The target is a GGDEF domain-containing protein from Klebsiella.

Target sequence: MENFEQKMESAFRATRKKRIHSYLMLIDVDNFKKINDTYGHEVGDAVLSRISTILRECAGEKDVPARFGGDELAIIVNNSNSKLVIAMVDIIQEKIKDLSLPSHKDMYCTVSIGISCAENKESIIEWIKEADQMLYEVKRNGKNGYCMPNN

Starting binder: MKLSLKDITEESLEKILDSPKVEKIIDKYGRNKIKSAFEIIFEVLKNELGDDRDPEDALDEQEDEVKEILEEQFGLDGELVFEALKEAVRKLR

In silico complex, binder last:
């Protein structure tokens, strides 16, 4: 019963200091359909599994990585600040650019990341919506990057 | 050879993790946790101080912040791990 939505609700309620907050990252694999079309769905699934492993490796003990449906990934970064979140995003982007599959070493993939802080949101819906808007902005502006509001 | 923060790559980090200076903290906390902590620290230092800074100088300049990250974000012994990291960075020269 401790699913991602419950973890979001817990993080949303726990915020006390403005410098230490919870952040939502929404992560999409860029051009995932093209990866599947070029290399097959088995490779696409391997890419998602490897990215999920990267997210778990980057996640601290309090953080909550998750995978939704096909190509959607997320992480709740608890008790953090914008400085640490940006550092984590930079590391995630680097590890994904260096991602290699044994049977397809020439494959290249990137991700787009939308980030939102729970602070000053009226609801979890607003928190998700802002992260989703940030993800949309990355995709509109060339993919392979991240976006966070007012920073 | 002059060492700077931009030279802390995956290869350099593995050398830091293989150093005898960090052996005890790796035995206590696990290699993956220590690797993740060091990655975050160097990325924060690069973002705050710039890529061209000497890594040992950067650690010394931001000692309190580095210890806080180690303790608050990773649950590590800040004093012990900070000193181990600094000593391991010295050996890269």

Every structure and every effect on binding described here comes from computation, not from an experiment.

## Positions 34 and 43

With valine in place of Ile34 and arginine in place of Glu43, the binder is expected to bind more tightly. Both positions are in its third helix. Glu43 lies against the target's Ala87, Asp90 and Ile91, which puts its negative charge close to that of Asp90. Arginine keeps this packing, removes the like-charge pairing and forms a salt bridge with the target's Glu94.

Position 34 has no lasting contact with the target in either form. The charge reversal is the likelier explanation, but the substitutions are not tested apart. Both go into the baseline, the best design so far.

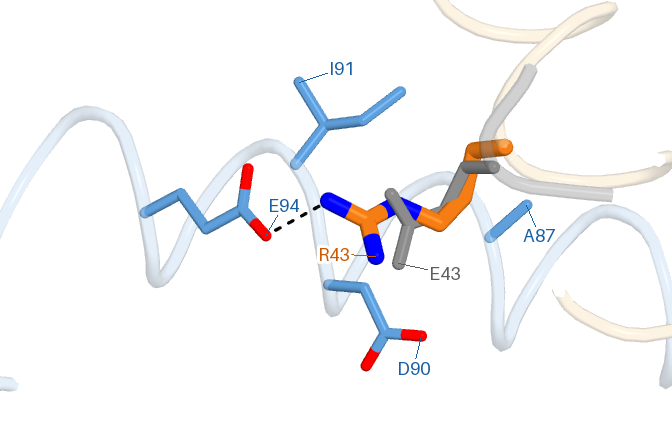
Arginine in place of Glu43 near the target's Ala87, Asp90, Ile91 and Glu94, with the old side chain in gray, the new one in orange and target residues in blue. Only one of the repeated predictions is pictured each time, with dashes for its possible hydrogen bonds; a bond that most other predictions lack is treated as absent in the text.

## Position 47

Leucine in place of Asn47 leaves the binder's predicted hold on the target looser than the baseline's. Asn47, further along the third helix, hydrogen-bonds to the target's Asp90. Leucine cannot do that, and rests against the target's Ile86 and Ala87 instead. At this stage, the nonpolar contact seems a poor trade for the hydrogen bond, and the baseline keeps asparagine.

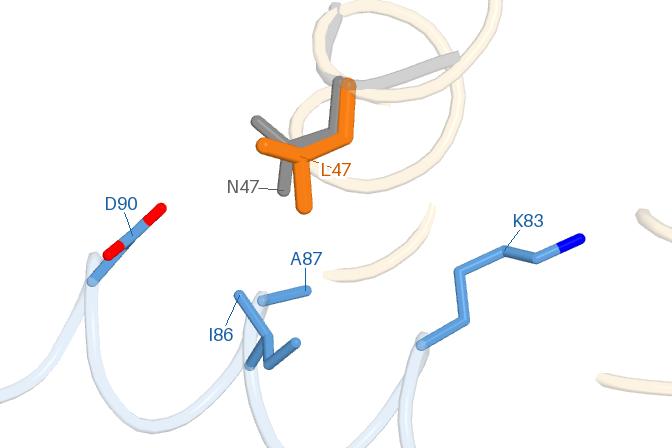
Leucine in place of Asn47, with the target's Lys83, Ile86, Ala87 and Asp90.

## Position 73

What phenylalanine in place of Gln73 does is boost predicted binding by a wide margin. Gln73, in the binder's fourth helix, touches the target's Leu84 and hydrogen-bonds to the backbone of Asn79. The aromatic ring settles elsewhere, against the target's Cys58, Ala59 and Gly60, where a helix runs into a loop. Such small residues leave the backbone accessible, which plausibly suits a flat ring.

The third helix changes partners too. The binder's Asn32 now packs and hydrogen-bonds with the target's Glu57, while Ser36 loses its bond to that residue's backbone. The binder's Lys33 swaps a salt bridge with the target's Glu61 for a hydrogen bond to the backbone of Arg56. The gain may reflect this whole rearrangement, and the variant becomes the baseline.

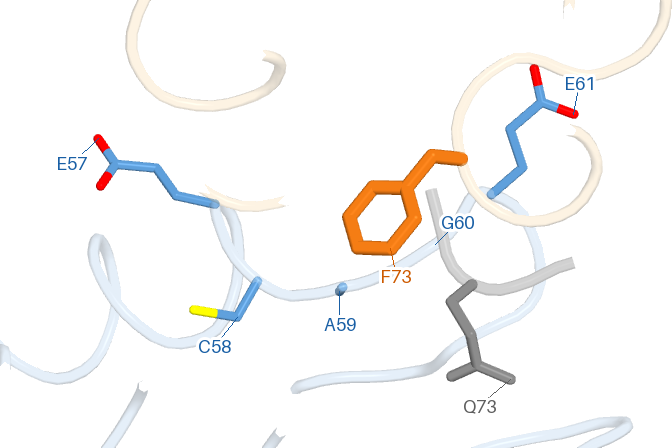
Phenylalanine in place of Gln73 beside target residues Glu57 to Glu61, with the old binder laid onto the new pose.

## Positions 32 and 36

Set against the baseline, the variant with serine in place of Asn32 and threonine in place of Ser36 is predicted to bind more weakly. The shorter serine still touches the target's Glu57 but loses the hydrogen bond to it. Threonine keeps Ser36's contact with the target's Cys58 and its hydrogen bond to Lys95, and adds packing against Glu57 and Lys95.

Either the lost bond or a poor fit of threonine's extra methyl group could be responsible. Neither substitution is kept.

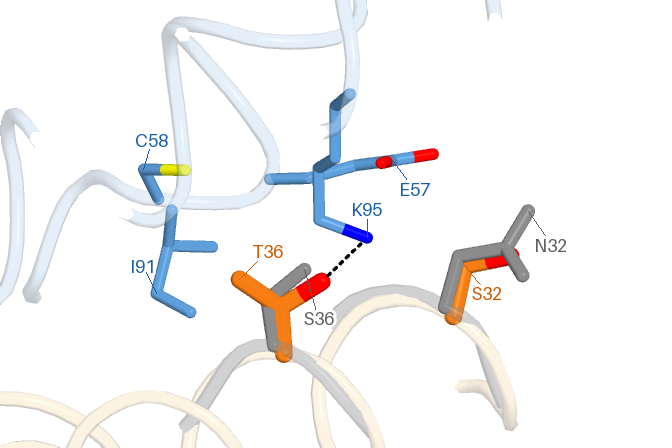
Serine in place of Asn32 and threonine in place of Ser36, with the target's Glu57, Cys58, Ile91 and Lys95.

## Position 44

With phenylalanine in place of Val44, the binder is expected to bind about as tightly as before. Valine, in the third helix, touches the target's Leu84, and the larger ring reaches Lys83 as well. There appears to be room for the bulk but little reward for it, so valine stays.

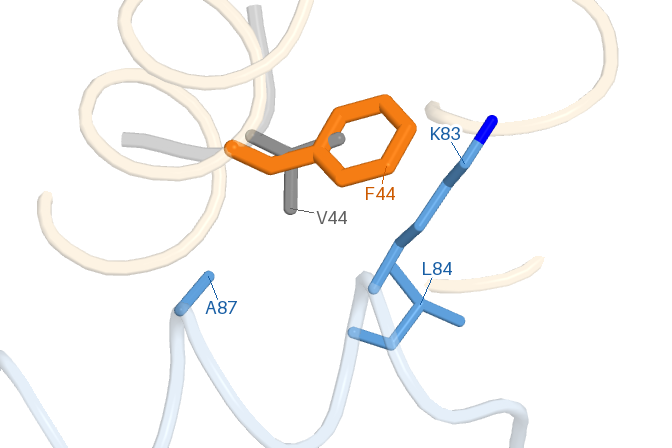
Phenylalanine in place of Val44, with the target's Lys83, Leu84 and Ala87.

## Position 33

Tyrosine in place of Lys33 leaves the predicted grip on the target far looser. In the baseline, this lysine hydrogen-bonds to the backbone of the target's Arg56 and Ala59. A flexible chain with a charged tip is well suited to reaching backbone carbonyls, and a stiff ring may be unable to imitate it. The variant cannot be placed reliably on the target, so its contacts are unknown and this explanation is tentative. Lysine remains.

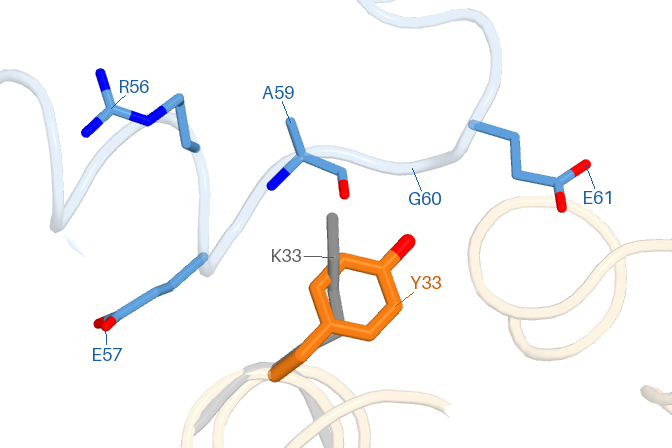
Tyrosine in place of Lys33 near the target's Arg56, Glu57, Ala59, Gly60 and Glu61, with the variant laid onto the earlier design's pose.

## Position 72

The effect of histidine in place of Glu72 is to strengthen modelled binding. Glu72, in the fourth helix, makes a backbone-to-backbone hydrogen bond with the target's Glu61 and also bonds to Asn79. Histidine keeps the backbone link and gives up Asn79. It hydrogen-bonds to the target's Asp63 and the backbone of Asn78, and packs against Asp63 and Leu84.

A ring that can both pack and hydrogen-bond probably suits this mixed surface, and removing a negative charge near Asp63 may help. Elsewhere, the binder's Ile40 gains contact with the target's Ala87, while Val44 leaves Leu84 and Phe73 leaves Cys58. Histidine joins the baseline.

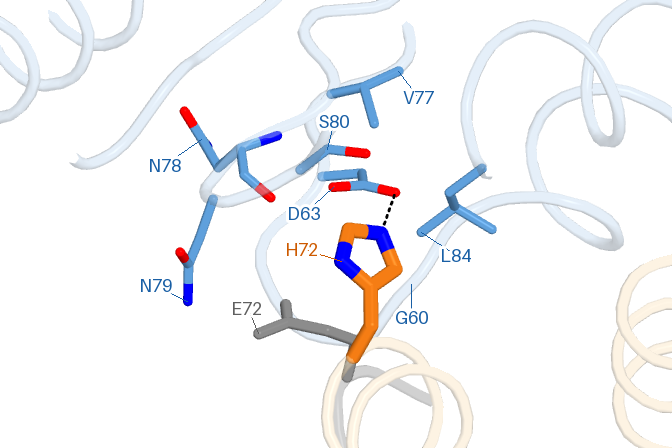
Histidine in place of Glu72, with the target's Gly60, Asp63, Val77 to Ser80, and Leu84.

## Positions 40 and 47

Compared with the baseline, the variant with methionine in place of Ile40 and aspartate in place of Asn47 binds far more weakly in the prediction. Ile40 sits on a nonpolar patch formed by the target's Cys58, Ala87, Met88 and Ile91. Methionine keeps Met88 and Ile91 and reaches Leu84, but loses Cys58 and Ala87. Asn47 by now only grazes the target's Asp90, and aspartate makes no stable contact.

The binder's Glu39 also loses the target's Ile91, and His72 its bond to Asn78. New contacts from the binder's Glu65 to Lys83 and from Phe73 to Cys58 do not make up the difference. A poorer fit at position 40 or a negative charge near Asp90 could each contribute, and both substitutions are dropped.

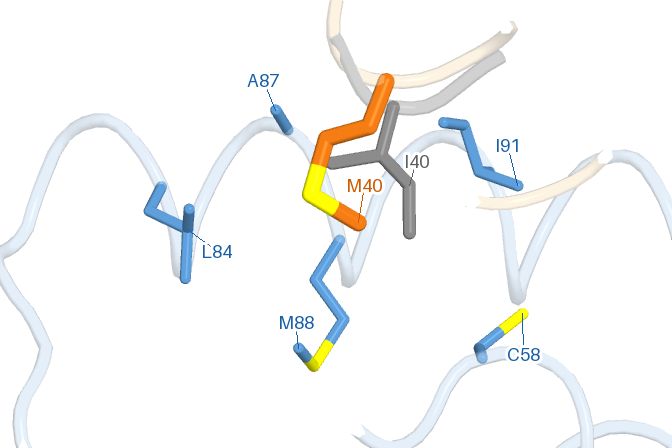
Methionine in place of Ile40, with the target's Cys58, Leu84, Ala87, Met88 and Ile91.

## Position 39

With glutamine in place of Glu39, binding is expected to stay about the same. This third-helix residue packs against the target's Ile91 either way, and its salt bridge with Lys95 becomes a hydrogen bond. The binder's Glu65 also picks up a salt bridge with the target's Lys83. A neutral partner for Lys95 seems adequate, but with no clear gain the baseline keeps glutamate.

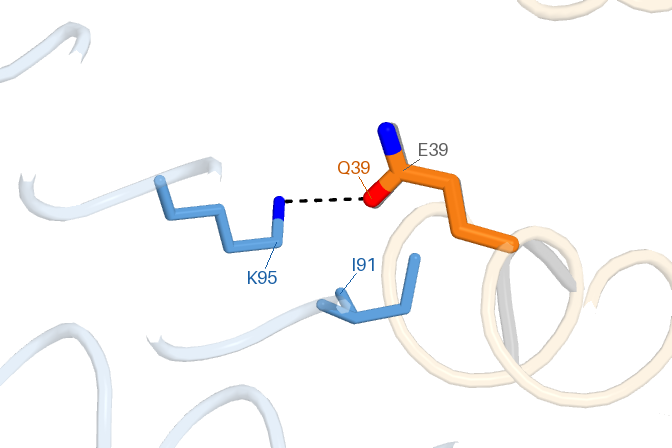
Glutamine in place of Glu39, with the target's Ile91 and Lys95.

## Positions 47 and 69

Leucine in place of Asn47, together with valine in place of Ile69, leaves the predicted hold much as it was. Leucine now lies against the target's Lys83 and Ala87, and valine, in the fourth helix, preserves isoleucine's contact with Leu84. The binder's Val44 regains Leu84 and Glu65 pairs with Lys83, while Ile40 loses Ala87.

Earlier, leucine at position 47 removed a hydrogen bond to the target's Asp90. This baseline has no such bond to lose, which may explain the milder result, though the valine could also play a part. Neither is carried forward.

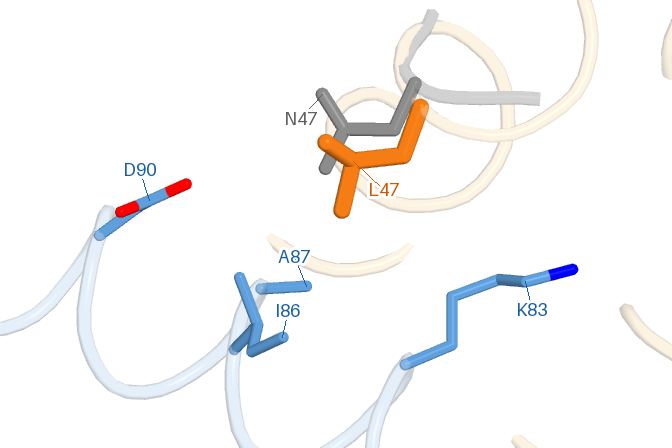
Leucine in place of Asn47, with the target's Lys83, Ile86, Ala87 and Asp90.

## Position 24

Putting alanine in place of Lys24 does essentially nothing to computed binding. This position, in the binder's second helix, makes no sustained contact with the target as either residue. The baseline is unchanged.

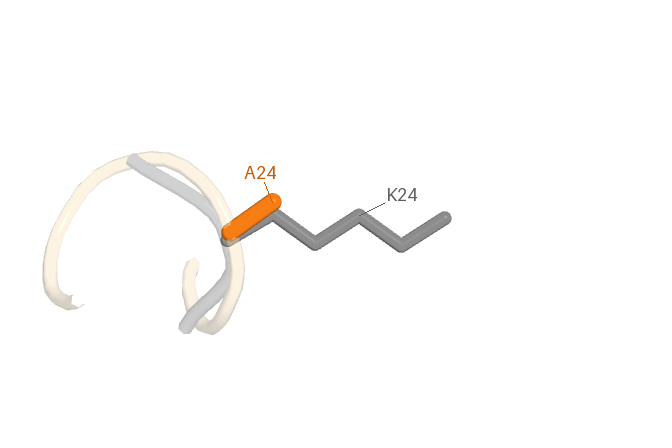
Alanine in place of Lys24, with no target residue close enough to draw.

## Position 81

The variant with alanine in place of Val81 and the baseline are predicted to bind about equally well. Neither side chain, in the fifth helix, engages the target. The binder's Lys33 loses its bond to the backbone of the target's Arg56, at no evident cost. Valine is retained.

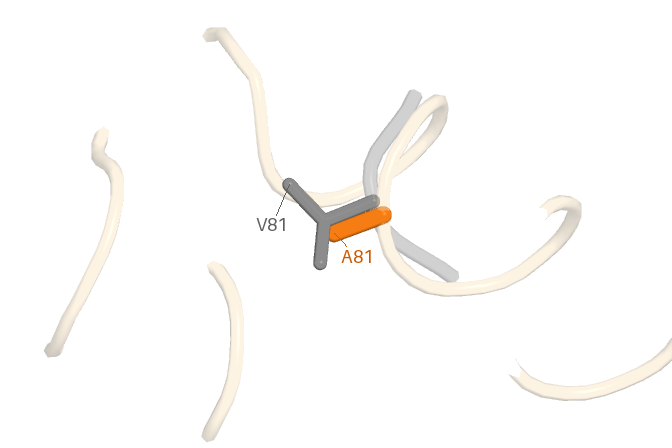
Alanine in place of Val81, with no target residue near enough to be shown.

## Positions 39 and 55

With glutamine in place of Glu39 and alanine in place of Pro55, the binder is expected to bind roughly as tightly as the baseline. Glutamine again packs on the target's Ile91 and hydrogen-bonds to Lys95, and the bridge from the binder's Glu65 to Lys83 reappears. Position 55, in the fourth helix, has no regular contact before or after. The result mirrors glutamine alone, and the baseline stands.

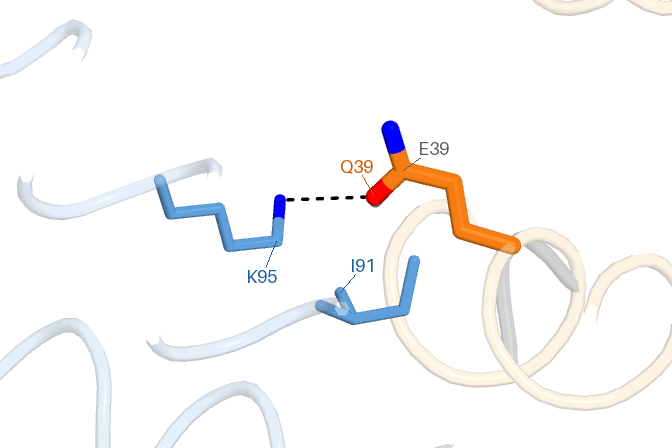
Glutamine in place of Glu39, beside the target's Ile91 and Lys95.

## Another substitution at position 33

Tryptophan in place of Lys33 loosens the modelled hold on the target. The ring lies against the target's Glu57 and Gly60 and keeps a hydrogen bond to the backbone of Ala59, but the bond to Arg56 is gone. The binder's His72 also loses its bond to the target's Asn78.

Both aromatics tried here fall short of lysine, perhaps because they lack its flexibility and its positive charge beside an acidic stretch. Size alone is not the answer, since the larger tryptophan costs less than tyrosine did on the previous baseline. Lysine stays.

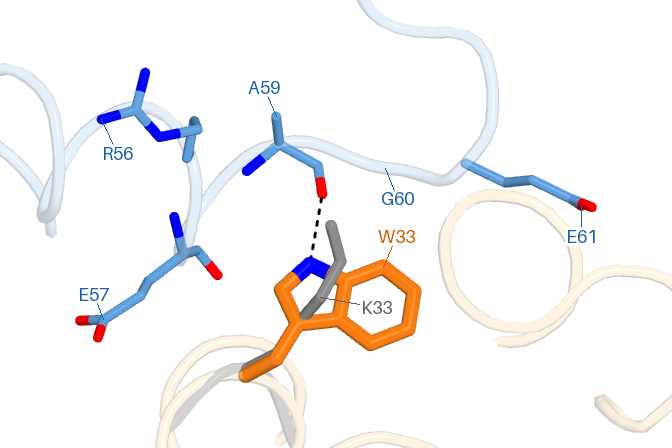
Tryptophan in place of Lys33, with the target's Arg56, Glu57, Ala59, Gly60 and Glu61.

## Positions 32 and 39

What glycine in place of Asn32 and glutamine in place of Glu39 do is leave predicted binding about where it was. Glycine gives up the hydrogen bond to the target's Glu57 and only brushes that residue, while the binder's Ser36 now packs against it. Glutamine again touches the target's Ile91 and bonds to Lys95, and the binder's His72 loses its bond to Asn78.

Asn32's hydrogen bond therefore looks dispensable here, which cautions against blaming its loss alone for the earlier serine and threonine result. Neither substitution is adopted.

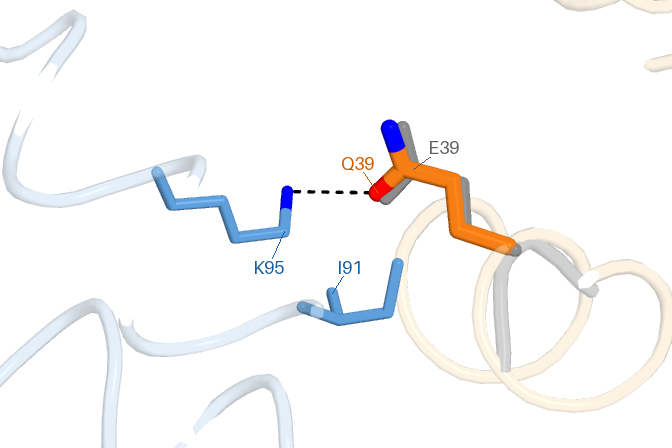
Glutamine in place of Glu39, shown with the target's Ile91 and Lys95.

## What this target wants

The best design overall carries Val34, Arg43, His72 and Phe73. It is predicted to bind far more tightly than the starting binder, and its interface is modelled with confidence.

Final binder: MKLSLKDITEESLEKILDSPKVEKIIDKYGRNKVKSAFEIIFRVLKNELGDDRDPEDALDEQEDEVKEILEHFFGLDGELVFEALKEAVRKLR

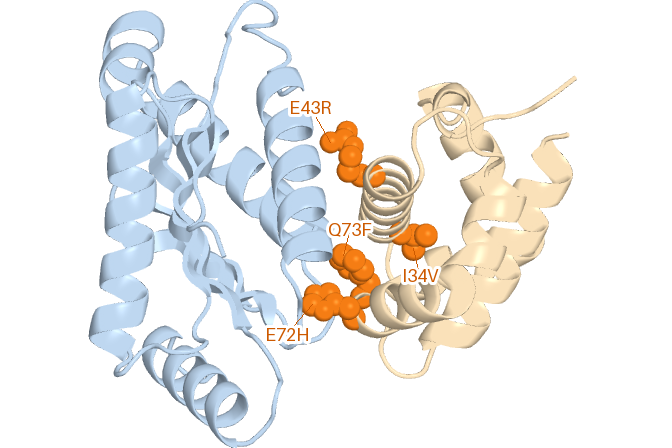
The final complex, with the target in pale blue, the binder in pale orange and side chains that differ from the start as orange spheres.

The predictions favor a binder that covers the target's nonpolar patch and grips the loops beside it. In the third helix, that means a branched hydrophobic residue at position 40, over the target's Cys58, Ala87, Met88 and Ile91. Arginine suits position 43, where it ends up pairing with both Asp90 and Glu94, and lysine suits position 33, facing the backbone of Arg56 and Ala59. The binder's Glu48 adds a salt bridge to the target's Lys83, and position 39 accepts glutamate or glutamine opposite Lys95.

In the fourth helix, the clearest predicted gains come from phenylalanine at position 73, against the target's Ala59 and Gly60, and histidine at position 72, between Asp63, Asn78 and Leu84. Backbone hydrogen bonds from the binder's His72 and Gly75 to the target's Glu61 support this region.

The predictions argue against aromatic rings at position 33. Less firmly, because these were changed in pairs, they disfavor acidic residues near the target's Asp90, methionine at position 40, and serine at 32 combined with threonine at 36. Extra bulk at position 44, or alanine at positions 24, 55 and 81, is expected to make little difference.